Engineer: A loop of our target, a copper-binding protein from Gammaproteobacteria, carries a glutamate that the starting nanobody meets with both CDR1 and CDR2.

The target sequence: KPGTVHTVATAQAVGVITAIDTKENILTLDHEAIPAIKWPAMTMGFKVADPALLNGLTVGEKVDFELKIEGESQIIVAVKKSS

The starting nanobody: DVQLVESGGGLVQAGGSLRLSCAASGFTFSSYNMYWGRQAPGKGREWVSGISYDGRLLAYASSVKGRFTISRDNAKNTLYLQMNNLKPEDTALYYCVKFTLLVDPDTGAIIPEEYWGQGTQVTVSS

Co-folded model of the target and the binder:
Amino acid sequence: KPGTVHTVATAQAVGVITAIDTKENILTLDHEAIPAIKWPAMTMGFKVADPALLNGLTVGEKVDFELKIEGESQIIVAVKKSS
Amino acid sequence: DVQLVESGGGLVQAGGSLRLSCAASGFTFSSYNMYWGRQAPGKGREWVSGISYDGRLLAYASSVKGRFTISRDNAKNTLYLQMNNLKPEDTALYYCVKFTLLVDPDTGAIIPEEYWGQGTQVTVSS
Repeated sequence: KPGTVHTVATAQAVGVITAIDTKENILTLDHEAIPAIKWPAMTMGFKVADPALLNGLTVGEKVDFELKIEGESQIIVAVKKSS
Repeated sequence: DVQLVESGGGLVQAGGSLRLSCAASGFTFSSYNMYWGRQAPGKGREWVSGISYDGRLLAYASSVKGRFTISRDNAKNTLYLQMNNLKPEDTALYYCVKFTLLVDPDTGAIIPEEYWGQGTQVTVSS
């Protein structure tokens, strides 16, 4: 999977939802390490690009999510329930 | 040149508190996310806490959440870590870390870039 186009400026991640803030559109995740960006496992809040991505999510769910890297911001652009 | 100078370490008894400071220079501090890392004797470096450039988003390792509080003062180019209810397992060299994700303008690749200070020793006695 070599390739010139591996999710340029994006990173894939996995975590368990610990909080959902629908007013500020922040999803807080206890996420596994994200080696592609040298991030360790941490609990961290992320802005969500589209509030509709929060629909149907609940605290305690394990999700796959995608981060868009924009300067010093990392924004969730996709969320999918794991299994 | 990026310079990160930690201070505030020392010897403290279990249950005690310390406040670490990091004086930053050589870059526009208020534009970058900042972090604390640590290295316990005989172990690898681990991340402790992070804070966004504007101070709005905070991150903590599970081992310190609820006991440590990260903060920053952008007017003073200073990063802080308030450590409460210290335990012997918190004994470590604590580092101020500037960590950024660069996007290569020619290739679009994400390039992690990190700078670590010299560290300040925290020793927690039982």

What does the interface look like?

Analyst: Every structure and outcome here is a computed prediction, not a measurement. Numbering runs sequentially along each chain. The glutamate is target E72, hydrogen-bonded to binder N33 and flanked by binder Y32 and Y53. Binder Y60 pairs its backbone with target T43, while CDR3 covers target A9, I37, K38, W39 and I69.

Engineer: Round 1 is S31Y in CDR1, where the serine only grazes target E72. What happens?

Analyst: Predicted binding is essentially unchanged. The tyrosine reaches target K1 and P2, but contact with a chain end, often mobile, may be worth little. The starting design remains the running best.

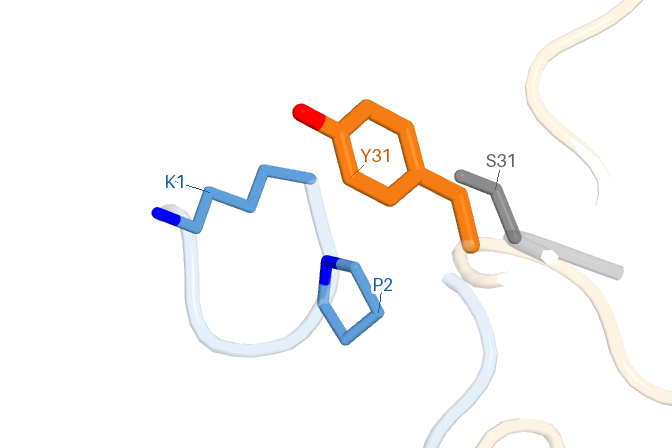
S31Y beside target K1 and P2, with the old side chain gray, the new one orange and target residues blue. Dashes in these pictures mark polar contacts in a single prediction; the discussion ignores those that don't recur across predictions.

Engineer: Round 2 is L57V+F99Y+A109G. In CDR2, L57 rests on target I26. In CDR3, F99 lies against target K38 and W39, and A109 has no lasting contact.

Analyst: It scores far below the running best, with no reliable binding arrangement. A shorter leucine replacement, an added hydroxyl or a more flexible loop could each be responsible.

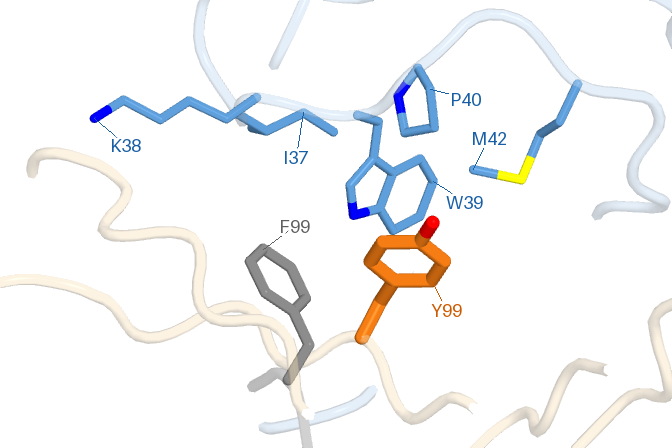
F99Y with target I37, K38, W39, P40 and M42.

Engineer: Round 3 tries Y32D alone, replacing the CDR1 ring that leans on target E72.

Analyst: Predicted binding is much weaker, and the placement becomes uncertain. Aspartate removes the ring's surface and puts a negative charge near a glutamate, both plausible costs.

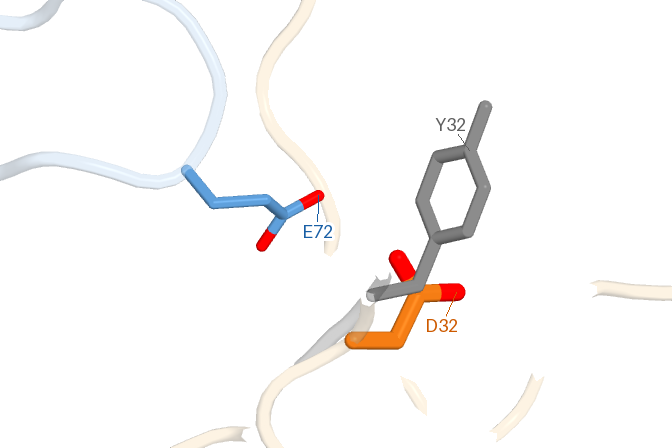
Y32D with target E72.

Engineer: And round 4, V103L? That CDR3 valine sits against target A9.

Analyst: The calculation strongly disfavors it and finds no dependable pose. Both residues are hydrophobic, so shape is the likely issue: leucine is longer and branches farther from the backbone.

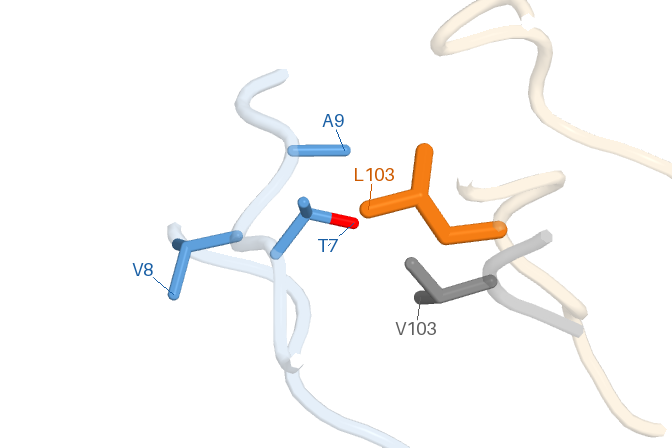
V103L with target T7, V8 and A9.

Engineer: Round 5 is F99V, at the ring lying against target K38 and W39.

Analyst: Predicted binding is reduced, and the docking is unclear. Valine probably cannot cover the lysine's hydrocarbon stem and the tryptophan as a broad ring does.

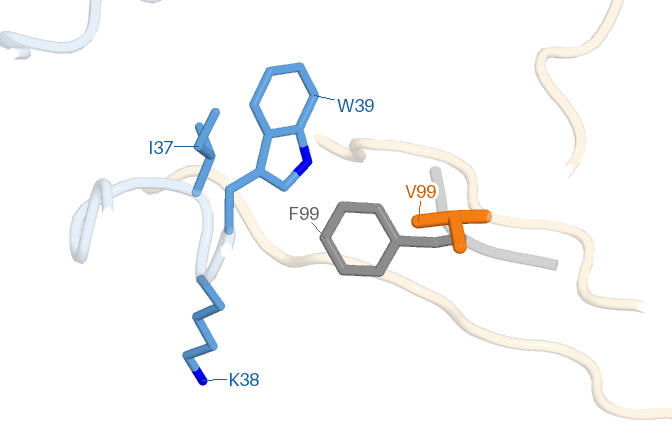
F99V with target I37, K38 and W39.

Engineer: Round 6 is A109F, at the CDR3 alanine with no lasting target contact.

Analyst: It scores below the running best. Phenylalanine finds no steady partner either, so the contacts don't explain the loss.

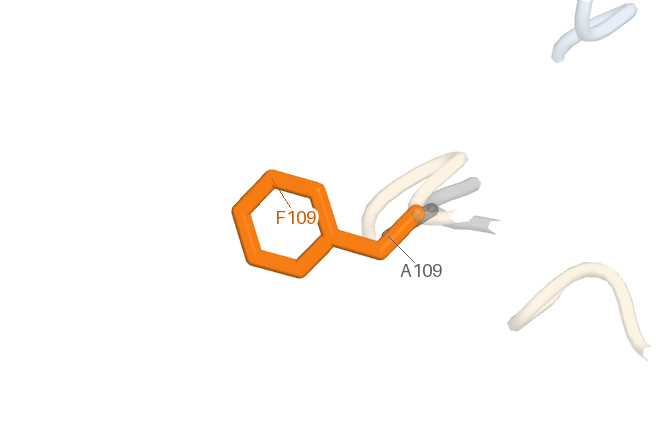
A109F, with no target residue near enough to draw.

Engineer: Round 7 brings L58Y in CDR2. The leucine lightly brushes target T43, M44 and G45.

Analyst: Predicted binding is stronger, and this becomes the running best. Y58 forms a backbone-to-backbone hydrogen bond with target G45, and binder W47, in the framework, gains contact with target W39. Since the bond uses the main chain, the ring may help indirectly, by settling CDR2 against the target strand.

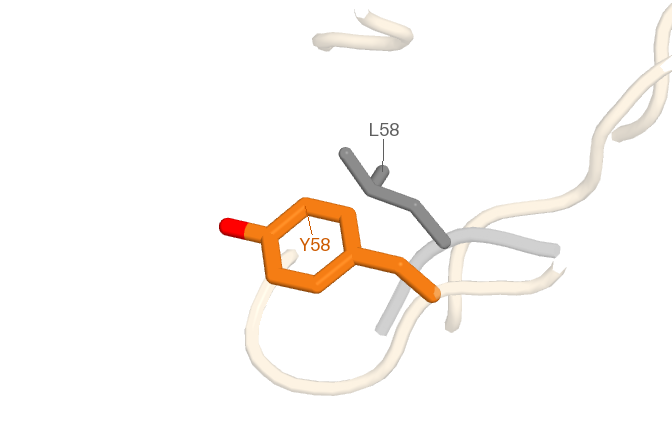
L58Y, with no target residue near enough to draw.

Engineer: With Y58 carried forward, round 8 is Y32R+L101F+D106V. Y32 meets target E72. In CDR3, L101 nestles against target I37 and I69, and D106 skims target T4.

Analyst: The calculation heavily disfavors the set, leaving no trustworthy pose. Arginine might suit a glutamate in principle, but it costs the ring, and phenylalanine may crowd the isoleucines. No single swap can be blamed.

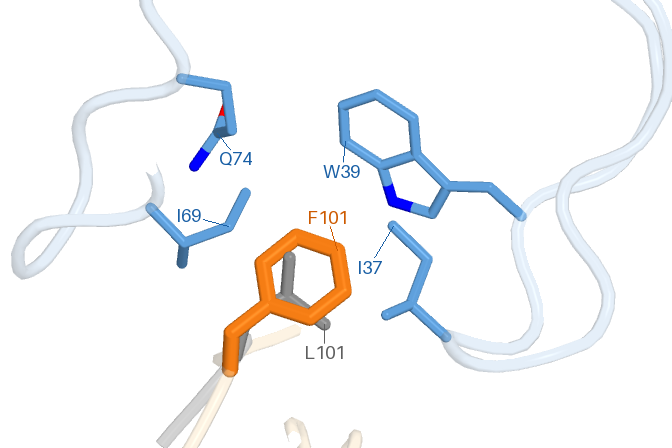
L101F with target I37, W39, I69 and Q74.

Engineer: Round 9 stays within CDR3: D106Q+T107Y+I110L. D106 skims target T4, T107 has no stable partner, and I110 presses on target A9 and I37.

Analyst: Predicted binding is greatly reduced, with the pose unresolved. Moving the branch point at binder 110 may spoil a close fit, though the other swaps could also matter.

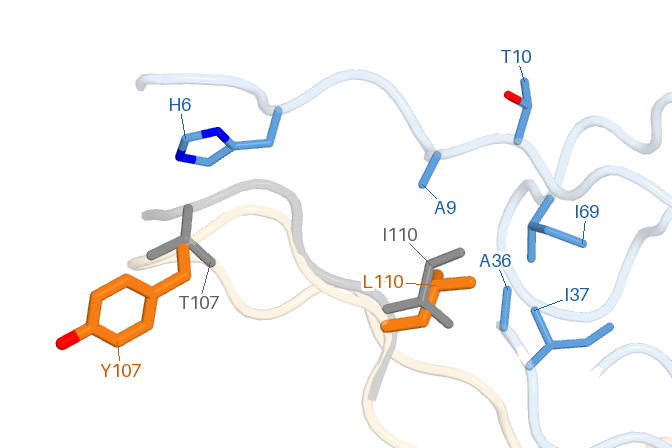
I110L and T107Y with target H6, A9, T10, A36, I37 and I69.

Engineer: What about round 10, L57V+L102E+P105E? L57 rests on target I26. In CDR3, L102 makes no regular contact, and P105 brushes target T4, V5 and H6.

Analyst: It scores far below the running best and has no convincing placement. Valine may fall short of target I26, or adding negative charges while removing a proline may unsettle CDR3.

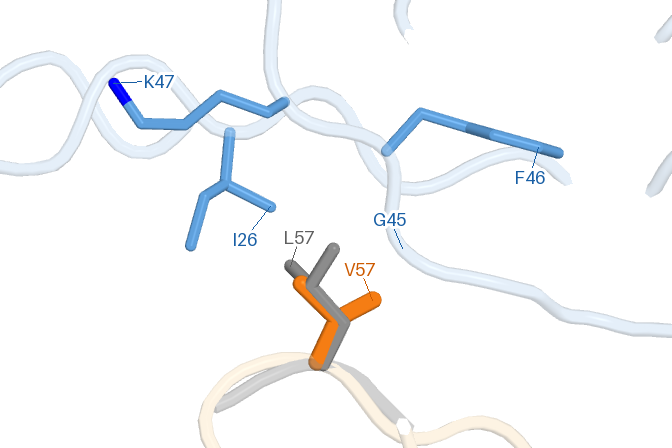
L57V laid onto the earlier design's pose, with target I26, G45, F46 and K47.

Engineer: Round 11 is R56E+F99N+T100V. R56, in CDR2, forms a salt bridge with target E24. F99 covers target K38 and W39, and its neighbor T100 lies against target E72.

Analyst: This is predicted to impair binding severely. E56 finds a new salt bridge with target K47, but N99 only grazes target W39 and E72, and V100 keeps just a faint touch on that glutamate. Binder E114 also loses its salt bridge to target K38. The new charge pair apparently cannot offset those losses.

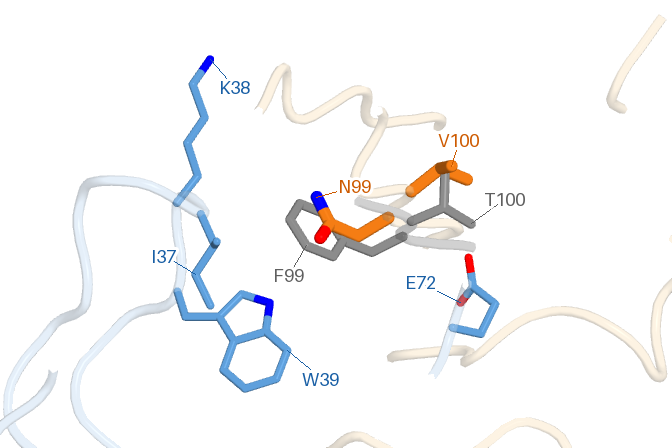
F99N and T100V with target I37, K38, W39 and E72.

Engineer: Round 12 combines Y32L+P105S+G108I. Y32 flanks target E72, P105 brushes target T4 through H6, and G108, in CDR3, just reaches target A9.

Analyst: Predicted binding is far weaker, with no settled pose. Losing the ring could contribute, as could replacing proline and glycine, which often shape a loop's turns.

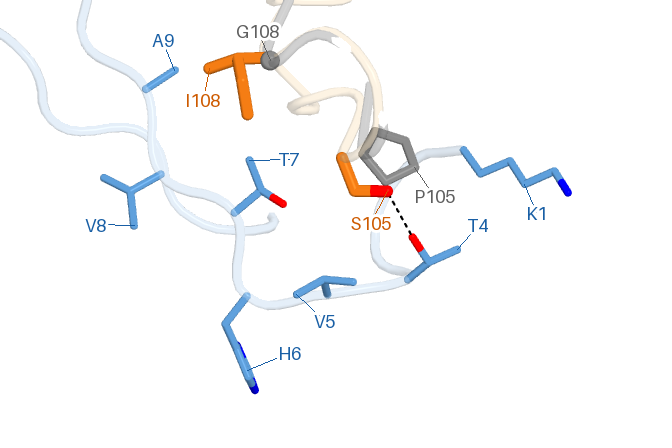
P105S and G108I with target K1, T4, V5, H6, T7, V8 and A9.

Engineer: Round 13 is T100A by itself, at the threonine against target E72.

Analyst: The calculation strongly disfavors it, and the binder's position becomes doubtful. Alanine lacks threonine's hydroxyl and branching, which may support the glutamate or hold CDR3 in shape.

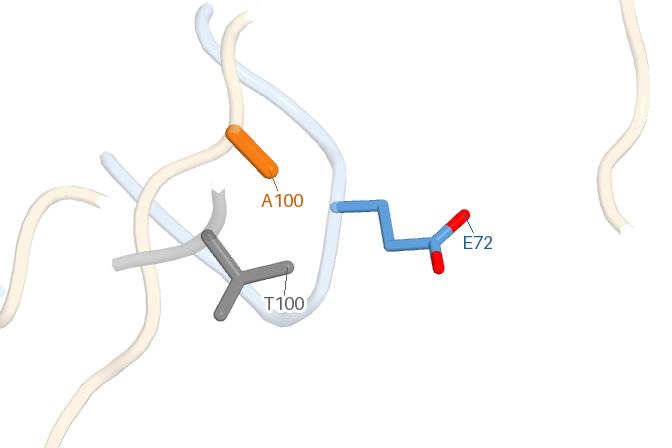
T100A with target E72.

Engineer: Round 14 is S31K+Y58F+D106N. S31 grazes target E72, Y58 bonds through its backbone to target G45, and D106 skims target T4.

Analyst: Predicted binding is improved, and all three swaps enter the running best. F58 keeps the backbone bond, so that needs no tyrosine hydroxyl. K31 still only grazes target E72, and N106 has no steady contact. A more positive binder might suit the glutamate, but the contacts don't explain the gain or single out a swap.

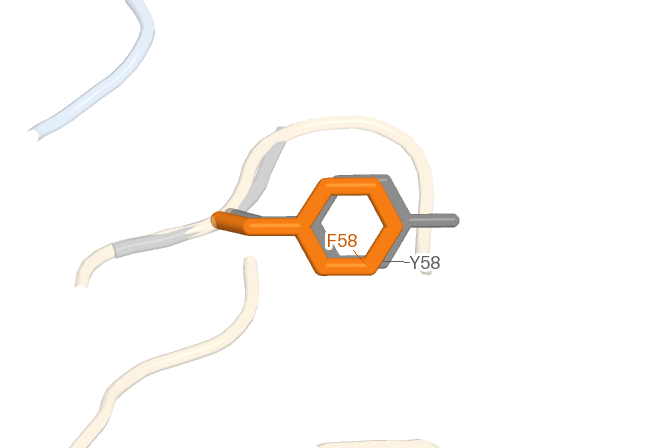
Y58F, with no target residue near enough to draw.

Engineer: On that design, round 15 tries G108Y, where the glycine just reaches target A9.

Analyst: It scores about level with the running best and isn't kept. The tyrosine lies against target T7, so there seems to be room for a ring but little reward.

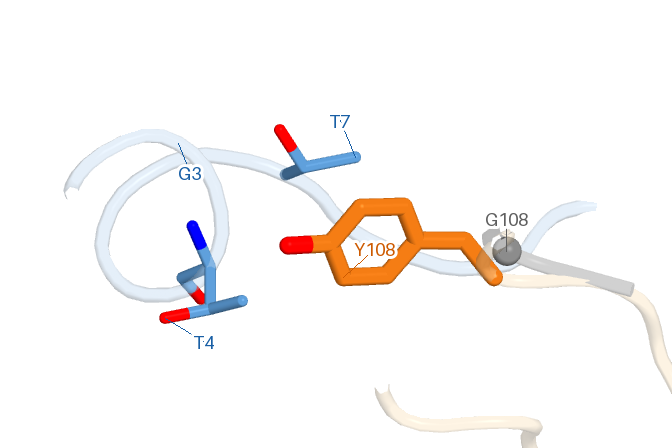
G108Y with target G3, T4 and T7.

Engineer: Round 16 is Y32L+N33S+I110A. Y32 flanks target E72, N33 hydrogen-bonds to that glutamate's side chain and backbone, and I110 presses on target A9 and I37.

Analyst: Predicted binding drops sharply, and no credible pose emerges. Every swap shrinks a contacting side chain, so CDR1 and CDR3 may both lose their hold.

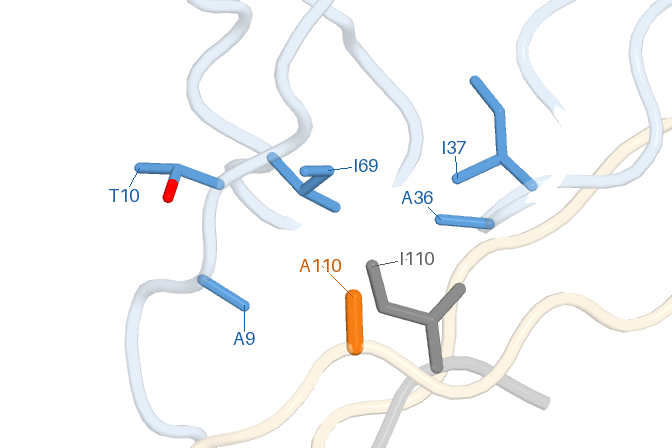
I110A with target A9, T10, A36, I37 and I69.

Engineer: Round 17 is F58W, at the residue whose backbone pairs with target G45.

Analyst: It scores far below the running best. W58 has no steady target contact. Binder N33 loses its packing and a hydrogen bond with target E72, and binder A59 loses target M42, although binder T100 gains a hydrogen bond to the glutamate. Perhaps the double ring shifts the binder where a single ring fits.

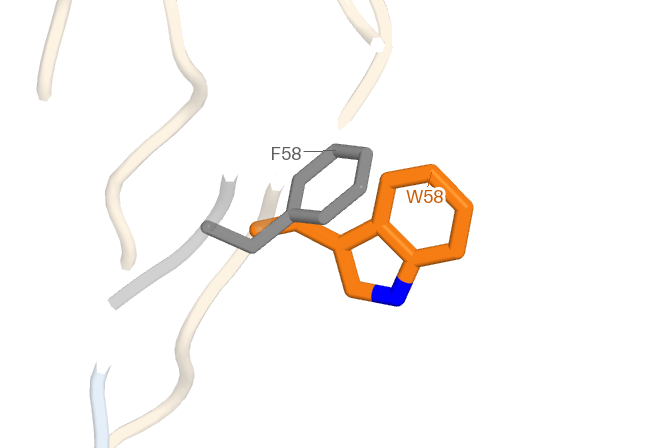
F58W, with no target residue near enough to draw.

Engineer: Round 18 is F58K+P105E+I110V. F58 pairs with target G45, P105 now brushes only target H6, and I110 meets target A9 and I37.

Analyst: The calculation disfavors this by a wide margin and gives no firm placement. The lost ring, lost proline and shortened isoleucine are all possible causes.

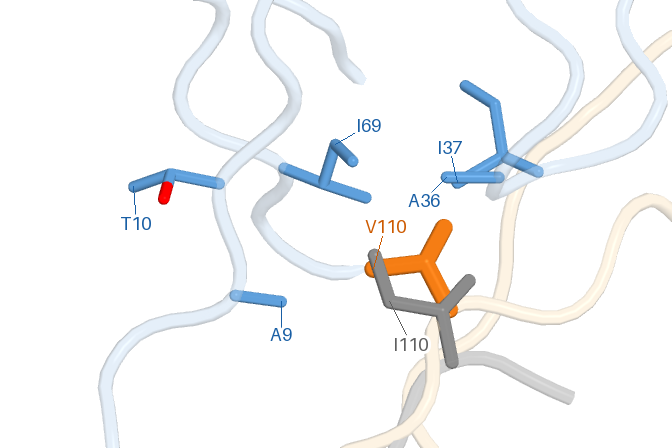
I110V with target A9, T10, A36, I37 and I69.

Engineer: Round 19 is F58P+F99V+I110V. Their target partners are G45 for F58, K38 and W39 for F99, and A9 and I37 for I110.

Analyst: Predicted binding is much weaker, again without a reliable pose. Proline has no backbone NH and suits strand pairing poorly, and F99V is already disfavored alone in round 5, but their shares cannot be separated.

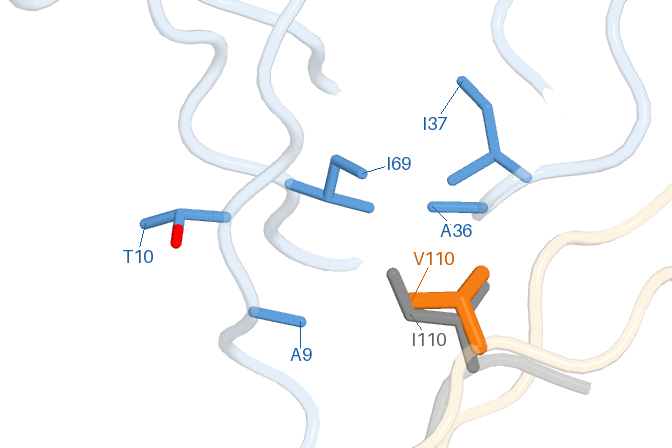
I110V among target A9, T10, A36, I37 and I69.

Engineer: Which design is best overall?

Analyst: The one from round 14, which differs from the start by S31K+L58F+D106N. It scores far above the starting design, though its predicted interface is only moderately confident.

Its sequence: DVQLVESGGGLVQAGGSLRLSCAASGFTFSKYNMYWGRQAPGKGREWVSGISYDGRLFAYASSVKGRFTISRDNAKNTLYLQMNNLKPEDTALYYCVKFTLLVDPNTGAIIPEEYWGQGTQVTVSS

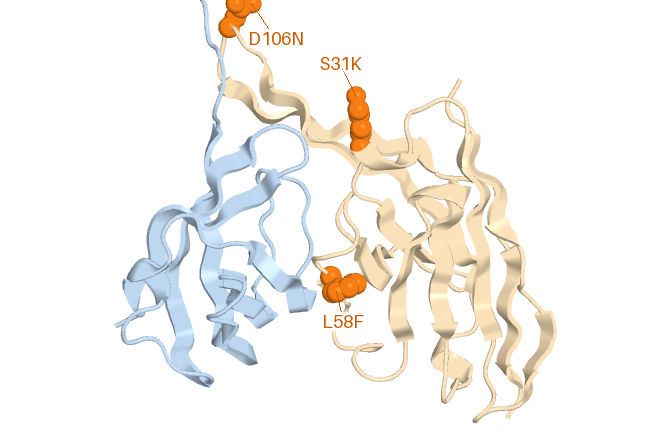
The final complex, with the target pale blue, the binder pale orange and side chains that differ from the start as orange spheres.

Engineer: So what does this target want from a binder?

Analyst: Around target E72, the predictions favor binder Y32's ring and T100's small, polar, branched side chain, alongside N33's hydrogen bonds and Y53. Along the target strand from M42 to G45, they favor backbone pairing through binder 58 and Y60, with phenylalanine or tyrosine at 58. Nearby, binder L57 covers target I26 and R56 pairs with target E24, though neither is varied alone.

For target A9, I37, K38, W39 and I69, the predictions favor closely fitted hydrophobic CDR3 residues: a ring at 99 and valine at 103, with L101 and I110 retained but changed only in combinations. They argue against aspartate at binder 32, tryptophan at 58, shrinking 99 or 100, lengthening 103 and phenylalanine at 109. Extra tyrosines at 31 or 108 add contact without a predicted gain.